# Side-chain changes in a nanobody against a sigma-70 region 4 family protein

The target is a sigma-70, region 4 family protein from Planktothrix serta.

Target sequence: MWDEVESLLQPGQLAGNYRVKEPLIKASLYKNLGWAYFELDQNERAKQYLLCSIEESNDRAAPYCLLAQIQEEEGDNLGAKAAWQNCLNYDSKQSRTYKEPWVWPELEIWRVMAYAYLNRSSN

Starting nanobody, numbered sequentially: QVQLVESGGGLVQSGDSLRLSCTASGRISLFISAGWYRQAPGKRRELVADITIDGSTNYADSVKGRFTISRDNTKDTVYLQMNSLKPEDTAVYYCNARRFSKSGDYWGKGTQVTVSS

This is the structural model for those sequences.
């Protein structure tokens, strides 16, 4: 399963002569790969794909919300703070994200996690 | 990887108060919920109180009005304030925390609370 998704993201390799070129489609696929590896507790590979997702489209909340959780686990407080802030900023700034009929239930949970983390630094 | 460490248990008299603490070795903000369970000898482990990441709380009927759960994210700690203790509250109290991601359910080793008449 994951190997098939990874092959779709490789340059010049795809079913037929197509390859994934659209930044938003690539960003979504990278985010899903990163999310899957995160759930499998493979944090280094998860981070690599989440950063690839952000490189393709840097204005989506989900990759930052996932990256923030990894950075919290690793004790990277500066990284986690920045990622949680971007998680909140792009969720609230992206009307396109709310345009789709599906709203991520995970995004609501991640928003609450971001507030919990960021409010601890009010000290 | 994550460890939960309880403290604050002990022997007290009926009517006394105790405060239990549960400190996570990682960030408590990674958990969707945290709480306290207790198990008396010969009984099943039962929920005492929990707090979700949004601050919502839930209490067993037997402790409502006497026990208060709270969370301090700056200390990665969940507290159980136990007032008006009764001999029936005698049990080992276990901290529990649950992650949304990675399907984690974590337990502390427990702390004994004994309430004498």
């Amino acid at each position: 399963m994951w190997d098939e998704v990874e092959s779709l993201l490789q340059p010049g390799q795809l079913a037929g002569n197509y390859r994934v070129k659209e930044p938003l489609i690539k960003a979504s696929l990278y985010k899903n790969l990163g999310w899957a590896y995160f759930e499998l507790d493979q944090n280094e590979r998860a981070k690599q794909y989440l950063l690839c997702s952000i490189e393709e489209s840097n204005d989506r909340a989900a990759p930052y919300c996932l990256l923030a959780q990894i950075q919290e686990e690793e004790g990277d407080n500066l990284g986690a703070k920045a990622a949680w802030q971007n998680c909140l900023n792009y969720d609230s700034k992206q009307s396109r994200t709310y345009k789709e009929p599906w709203v991520w239930p995970e995004l609501e949970i991640w928003r609450v996690m971001a507030y919990a983390y960021l409010n601890r630094s009010s000290n | 990887q994550v460890q939960l460490v309880e403290s604050g248990g002990g022997l007290v008299q009926s009517g006394d108060s105790l405060r239990l603490s549960c400190t996570a070795s990682g960030r408590i903000s990674l958990f969707i919920s945290a709480g306290w369970y207790r198990q008396a000898p010969g009984k099943r482990r039962e929920l005492v109180a929990d707090i979700t990441i949004d601050g919502s709380t839930n209490y067993a009927d037997s402790v409502k009005g006497r026990f208060t759960i709270s969370r301090d994210n700056t200390k990665d700690t969940v507290y159980l304030q136990m007032n008006s203790l009764k001999p029936e509250d005698t049990a080992v109290y276990y901290c529990n925390a649950r992650r949304f991601s990675k399907s984690g359910d974590y337990w502390g080793k427990g702390t004994q609370v004994t309430v004498s008449s």

All structures and effects described here are computed, and none has been confirmed by experiment.

## The CDR loops and the target helices

Changing binder S to F at position 29, in CDR1, has a neutral predicted effect on binding. The pose shifts, and a hydrogen bond to target E72 is traded for packing on target A116. The starting design remains the template on which mutants are built.

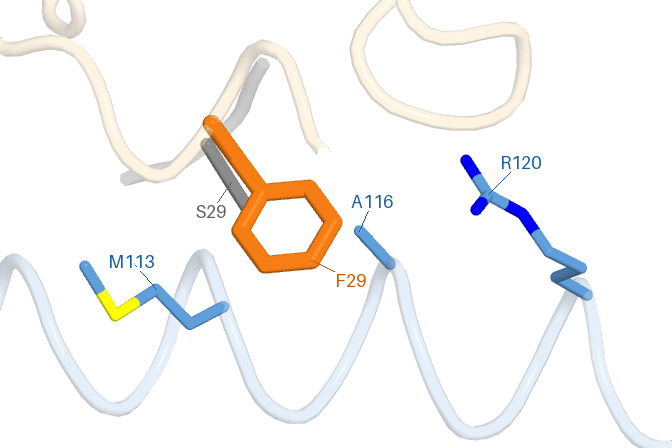
S to F at position 29 is shown with target M113, A116 and R120 (old side chain gray, new orange, target blue). Throughout, dashed lines are the polar contacts of just the one model drawn; only those that persist from model to model count as bonds in the text.

With I to P at position 32, the nanobody is predicted to bind worse. Binder I32 only grazes target I109, yet the mutant cannot be placed reliably. Proline may distort the CDR1 backbone, and the change is dropped.

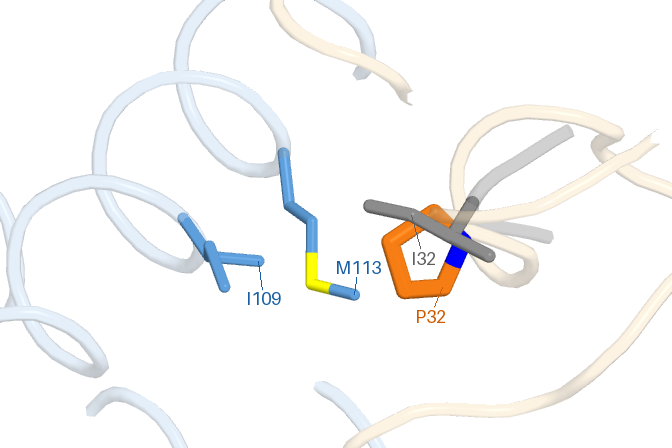
I to P at position 32 is shown with target I109 and M113.

The mutant with I to F at position 53, in CDR2, is computed to match the template. Isoleucine contacts target V112, M113 and A116, whereas the ring lies against target I109 and V112. One hydrophobic contact appears to compensate for another, and I53 stays.

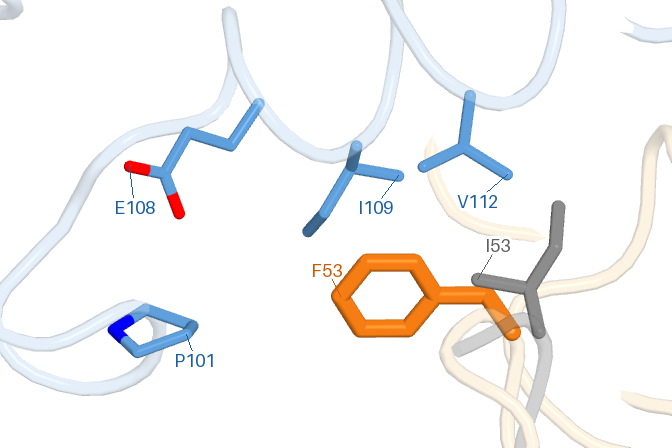
I to F at position 53 is shown with target E108, I109 and V112.

Combining I to A at position 53, S to W at position 101 and K to R at position 102 is predicted to lower affinity sharply. No dependable pose emerges. Alanine offers less hydrophobic surface, and the larger CDR3 residues may crowd target F38, but these effects cannot be separated. None of the changes is kept.

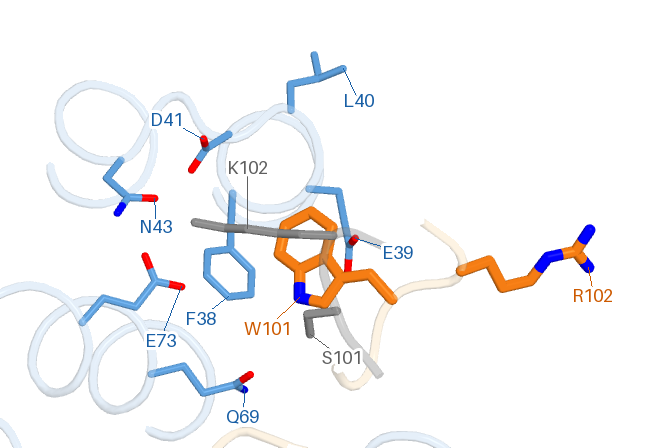
S to W at position 101 and K to R at position 102 are overlaid on the template pose near target F38, D41 and Q69.

## Around target D41 and V112

Consider G to R at position 104, which improves predicted binding. Glycine makes no stable target contact, while arginine forms salt bridges with target E39 and D41 and a hydrogen bond to the E39 backbone. A long, positive side chain plausibly suits this acidic patch. Binder S101 also gains hydrogen bonds to target W35 and W110. This mutant becomes the template.

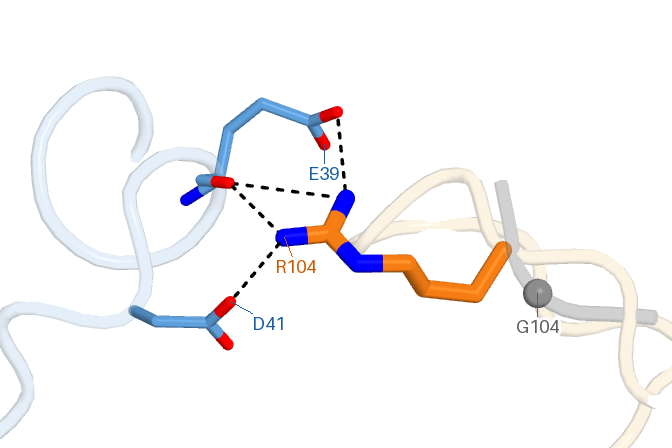
G to R at position 104 is shown with target E39 and D41.

The computed effect of D to F at position 54 is favorable. Aspartate scarcely reaches target V112, whereas phenylalanine rests against target E108, I109 and V112. The gain probably reflects added nonpolar contact, and perhaps the removal of a negative charge near target E108. The change is carried forward.

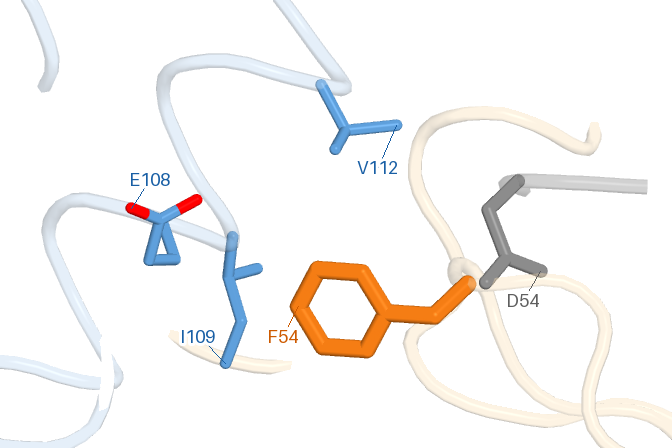
D to F at position 54 is shown with target E108, I109 and V112.

## CDR3 and the surface around target W35 and F38

With F to K at position 100, S to K at position 101 and K to F at position 102, modelled binding ends up far worse. The pose shifts, and binder residue 100 leaves target W35, E106 and I109. Binder residue 101 loses its hydrogen bonds, and residue 102 its salt bridges. The new lysines pair with target D41 and E106, apparently without making up the loss, so the template stands.

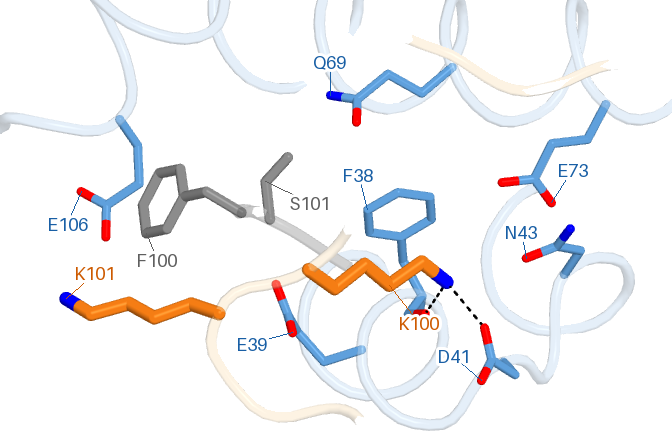
F to K at position 100 and S to K at position 101 are shown with target F38, D41 and E106.

Compared with the template, S to T at position 101 gives equivalent predicted binding. Threonine preserves the backbone hydrogen bond to target W35 and the hydrogen bonds to target Q69 and W110. Added packing against target F38 and Q69 brings no clear benefit, and the change is not adopted here.

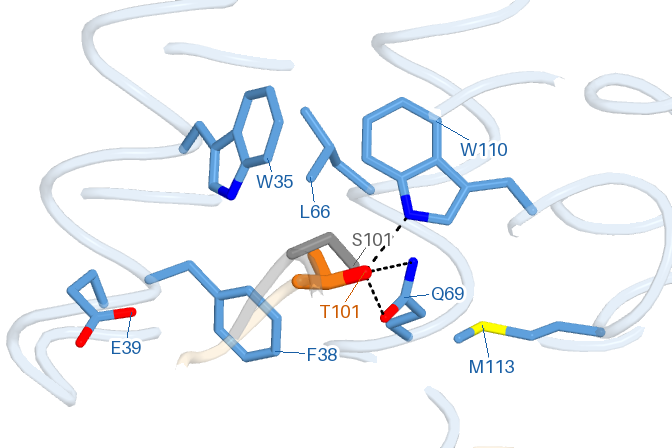
S to T at position 101 is shown with target W35, F38, Q69 and W110.

Changing K to L at position 102 is expected to reduce affinity greatly. Lysine lies against target F38 and forms salt bridges with target D41 and E73, while the mutant has no reliable pose. Leucine can pack but cannot pair with acids, which suggests that the charge matters. K102 is retained.

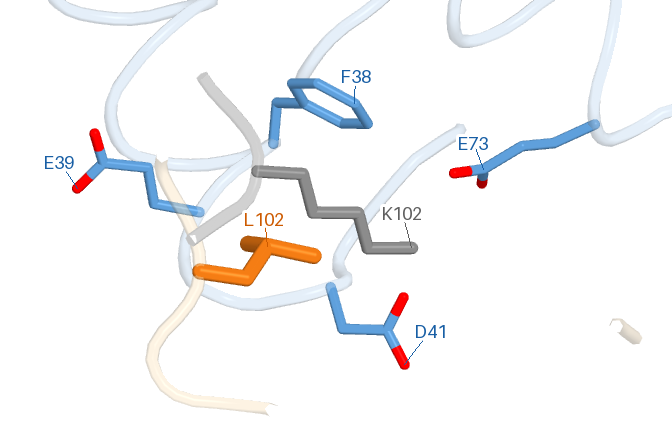
K to L at position 102 is shown with target F38, D41 and E73.

Consider S to R at position 101, which severely weakens predicted binding. Arginine gains salt bridges with target E39 and E106 but gives up the hydrogen bonds to target W35, Q69 and W110. The site seems to prefer a small hydroxyl residue, and the mutant is discarded.

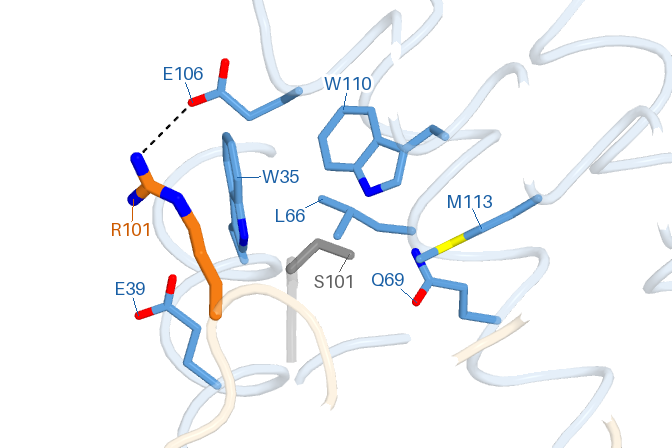
S to R at position 101 is shown with target W35, E39, Q69, E106 and W110.

Together, I to Y at position 32, F to Y at position 100 and S to T at position 101 have a favorable predicted effect. Binder Y32 keeps the contact with target I109, and Y100 holds target E106 and I109 but loses W35. Binder T101 again adds packing, while S29 gains a hydrogen bond to target E72. Threonine alone is neutral and neither tyrosine is tested singly, so no one change can be credited. All three enter the template.

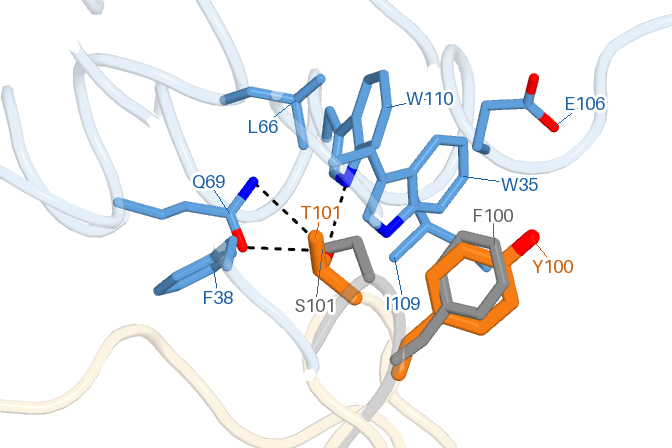
F to Y at position 100 and S to T at position 101 are shown with target W35, E106, I109 and W110.

## Around target E72, E73 and V112

With S to W at position 29, the nanobody is predicted to bind much worse. The hydrogen bond to target E72 gives way to packing against target E73. A bulky indole may fit poorly beside these acids, and serine stays.

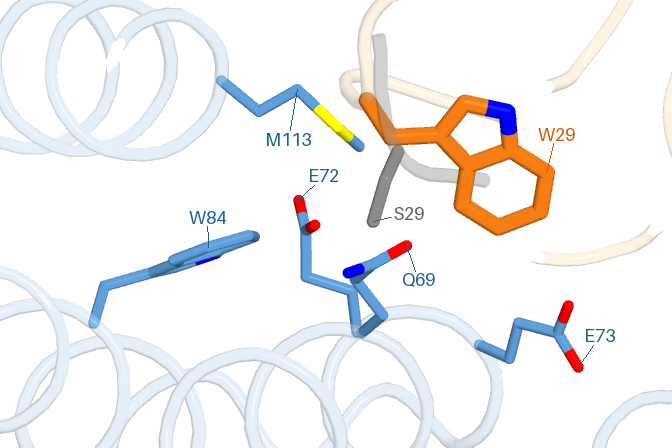
S to W at position 29 is shown with target E72, E73 and W84.

The mutant with S to Y at position 29, R to E at position 98 and R to T at position 99 is computed to bind worse than the template. Binder Y29 trades the bond to target E72 for one to E73 and packs against target F38, Q69, E73 and M113. However, binder residue 99 loses its salt bridge to target E73, and T101 loses hold of target W35. Binder residue 98 has no stable contact in either form. The losses seem to outweigh the gains, and the mutant is set aside.

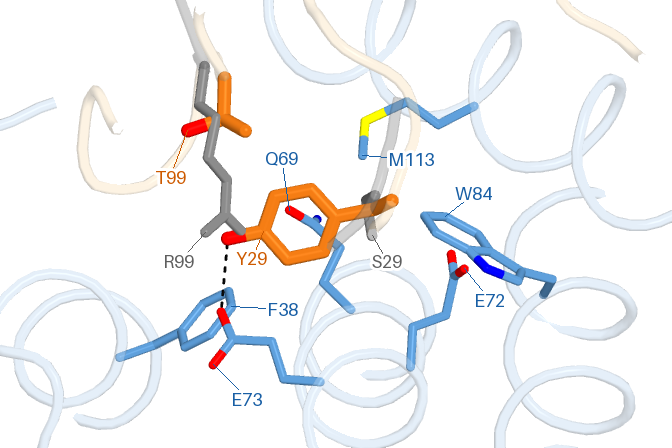
S to Y at position 29 and R to T at position 99 are shown with target F38, Q69, E72 and E73.

Changing S to V at position 29 is predicted to lower affinity. Valine touches target A116 but has no hydroxyl to offer target E72. That loss may contribute, although phenylalanine gives up the same bond without penalty in the starting design. The template is unchanged.

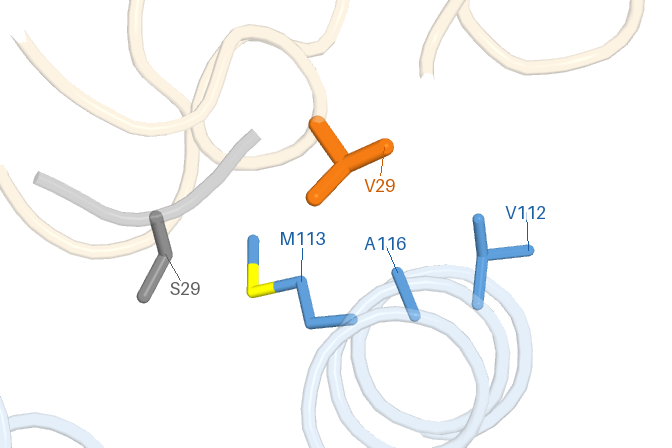
S to V at position 29 is shown with target V112, M113 and A116.

Consider I to L at position 53, which greatly worsens modelled binding. Both isomers contact target V112, so the local contacts do not explain the drop. In CDR1, binder R27 changes partners and S29 loses its bond to target E72, hinting at an indirect effect. Isoleucine is kept.

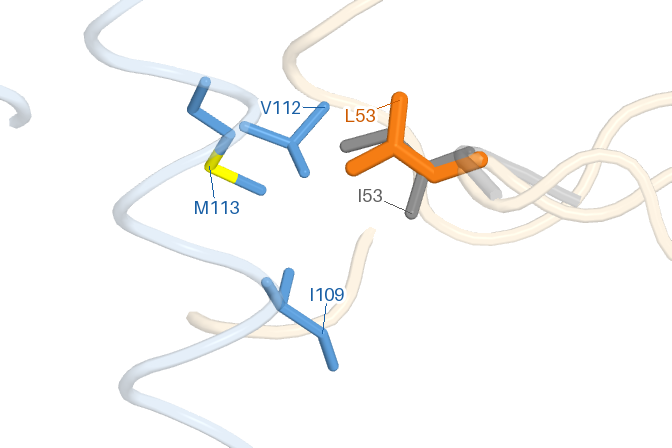
I to L at position 53 is shown with target I109, V112 and M113.

The joint predicted effect of S to R at position 29, F to L at position 54 and T to D at position 101 is strongly unfavorable. Binder R29 sits near target R120, and binder D101 near target E39, so hydrogen bonds give way to like-charge pairs that probably repel. Binder L54 keeps target I109 and V112 but loses E108. The individual costs are unknown, and all three changes are dropped.

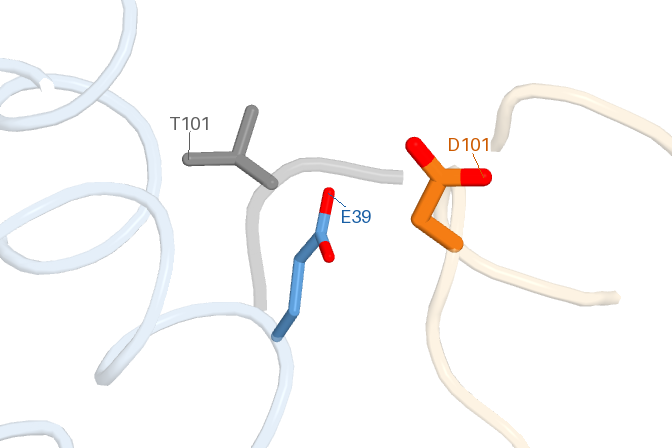
T to D at position 101 is shown with target E39.

With I to W at position 53, expected binding ends up far weaker. Isoleucine rests against target V112, whereas the mutant yields no trustworthy pose and is not kept. Bulk may contribute, though the leucine result suggests that shape also matters.

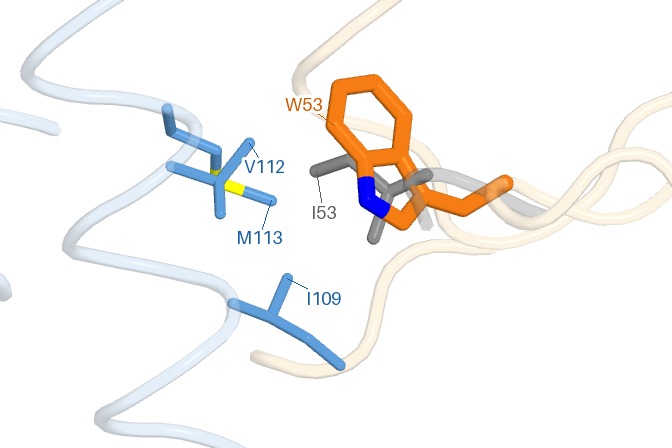
I to W at position 53 is shown with target I109, V112 and M113.

Compared with the template, R to K at position 27 is predicted to bind about equally well. Both residues lie against target E73 and G75, so either long, basic side chain appears to serve. R27 stays.

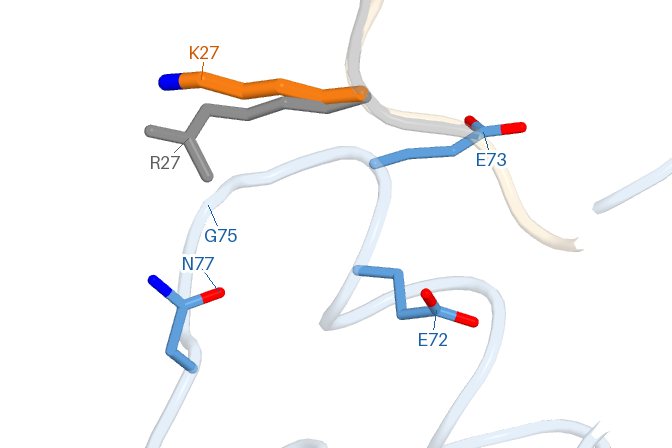
R to K at position 27 is shown with target E73 and G75.

## The whole interface

The best design carries I to Y at position 32, D to F at position 54, F to Y at position 100, S to T at position 101 and G to R at position 104. Its interface is modelled with confidence, and it is predicted to bind far better than the starting nanobody.

Final sequence: QVQLVESGGGLVQSGDSLRLSCTASGRISLFYSAGWYRQAPGKRRELVADITIFGSTNYADSVKGRFTISRDNTKDTVYLQMNSLKPEDTAVYYCNARRYTKSRDYWGKGTQVTVSS

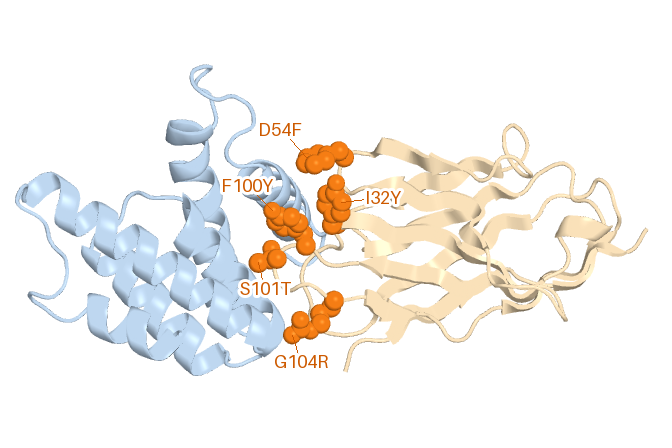
The final complex shows the target in pale blue, the binder in pale orange and the changed side chains as orange spheres.

The predictions favor a CDR3 that places positive charge beside target E39, D41 and E73, through binder R99, K102 and R104. Within that loop, they favor serine or threonine at position 101, hydrogen-bonded to target W35, Q69 and W110. The better designs also keep an aromatic residue at position 100 against target E106 and I109.

In CDR2, they favor hydrophobic packing around target V112, with isoleucine at position 53 and phenylalanine at position 54. In CDR1, the final interface prefers serine at position 29 and accepts arginine or lysine at position 27.

The predictions argue against proline at position 32, leucine or tryptophan at position 53, leucine at position 102 and, in the final setting, larger residues at position 29. They also disfavor bulky or charged residues at position 101, even when these form new salt bridges.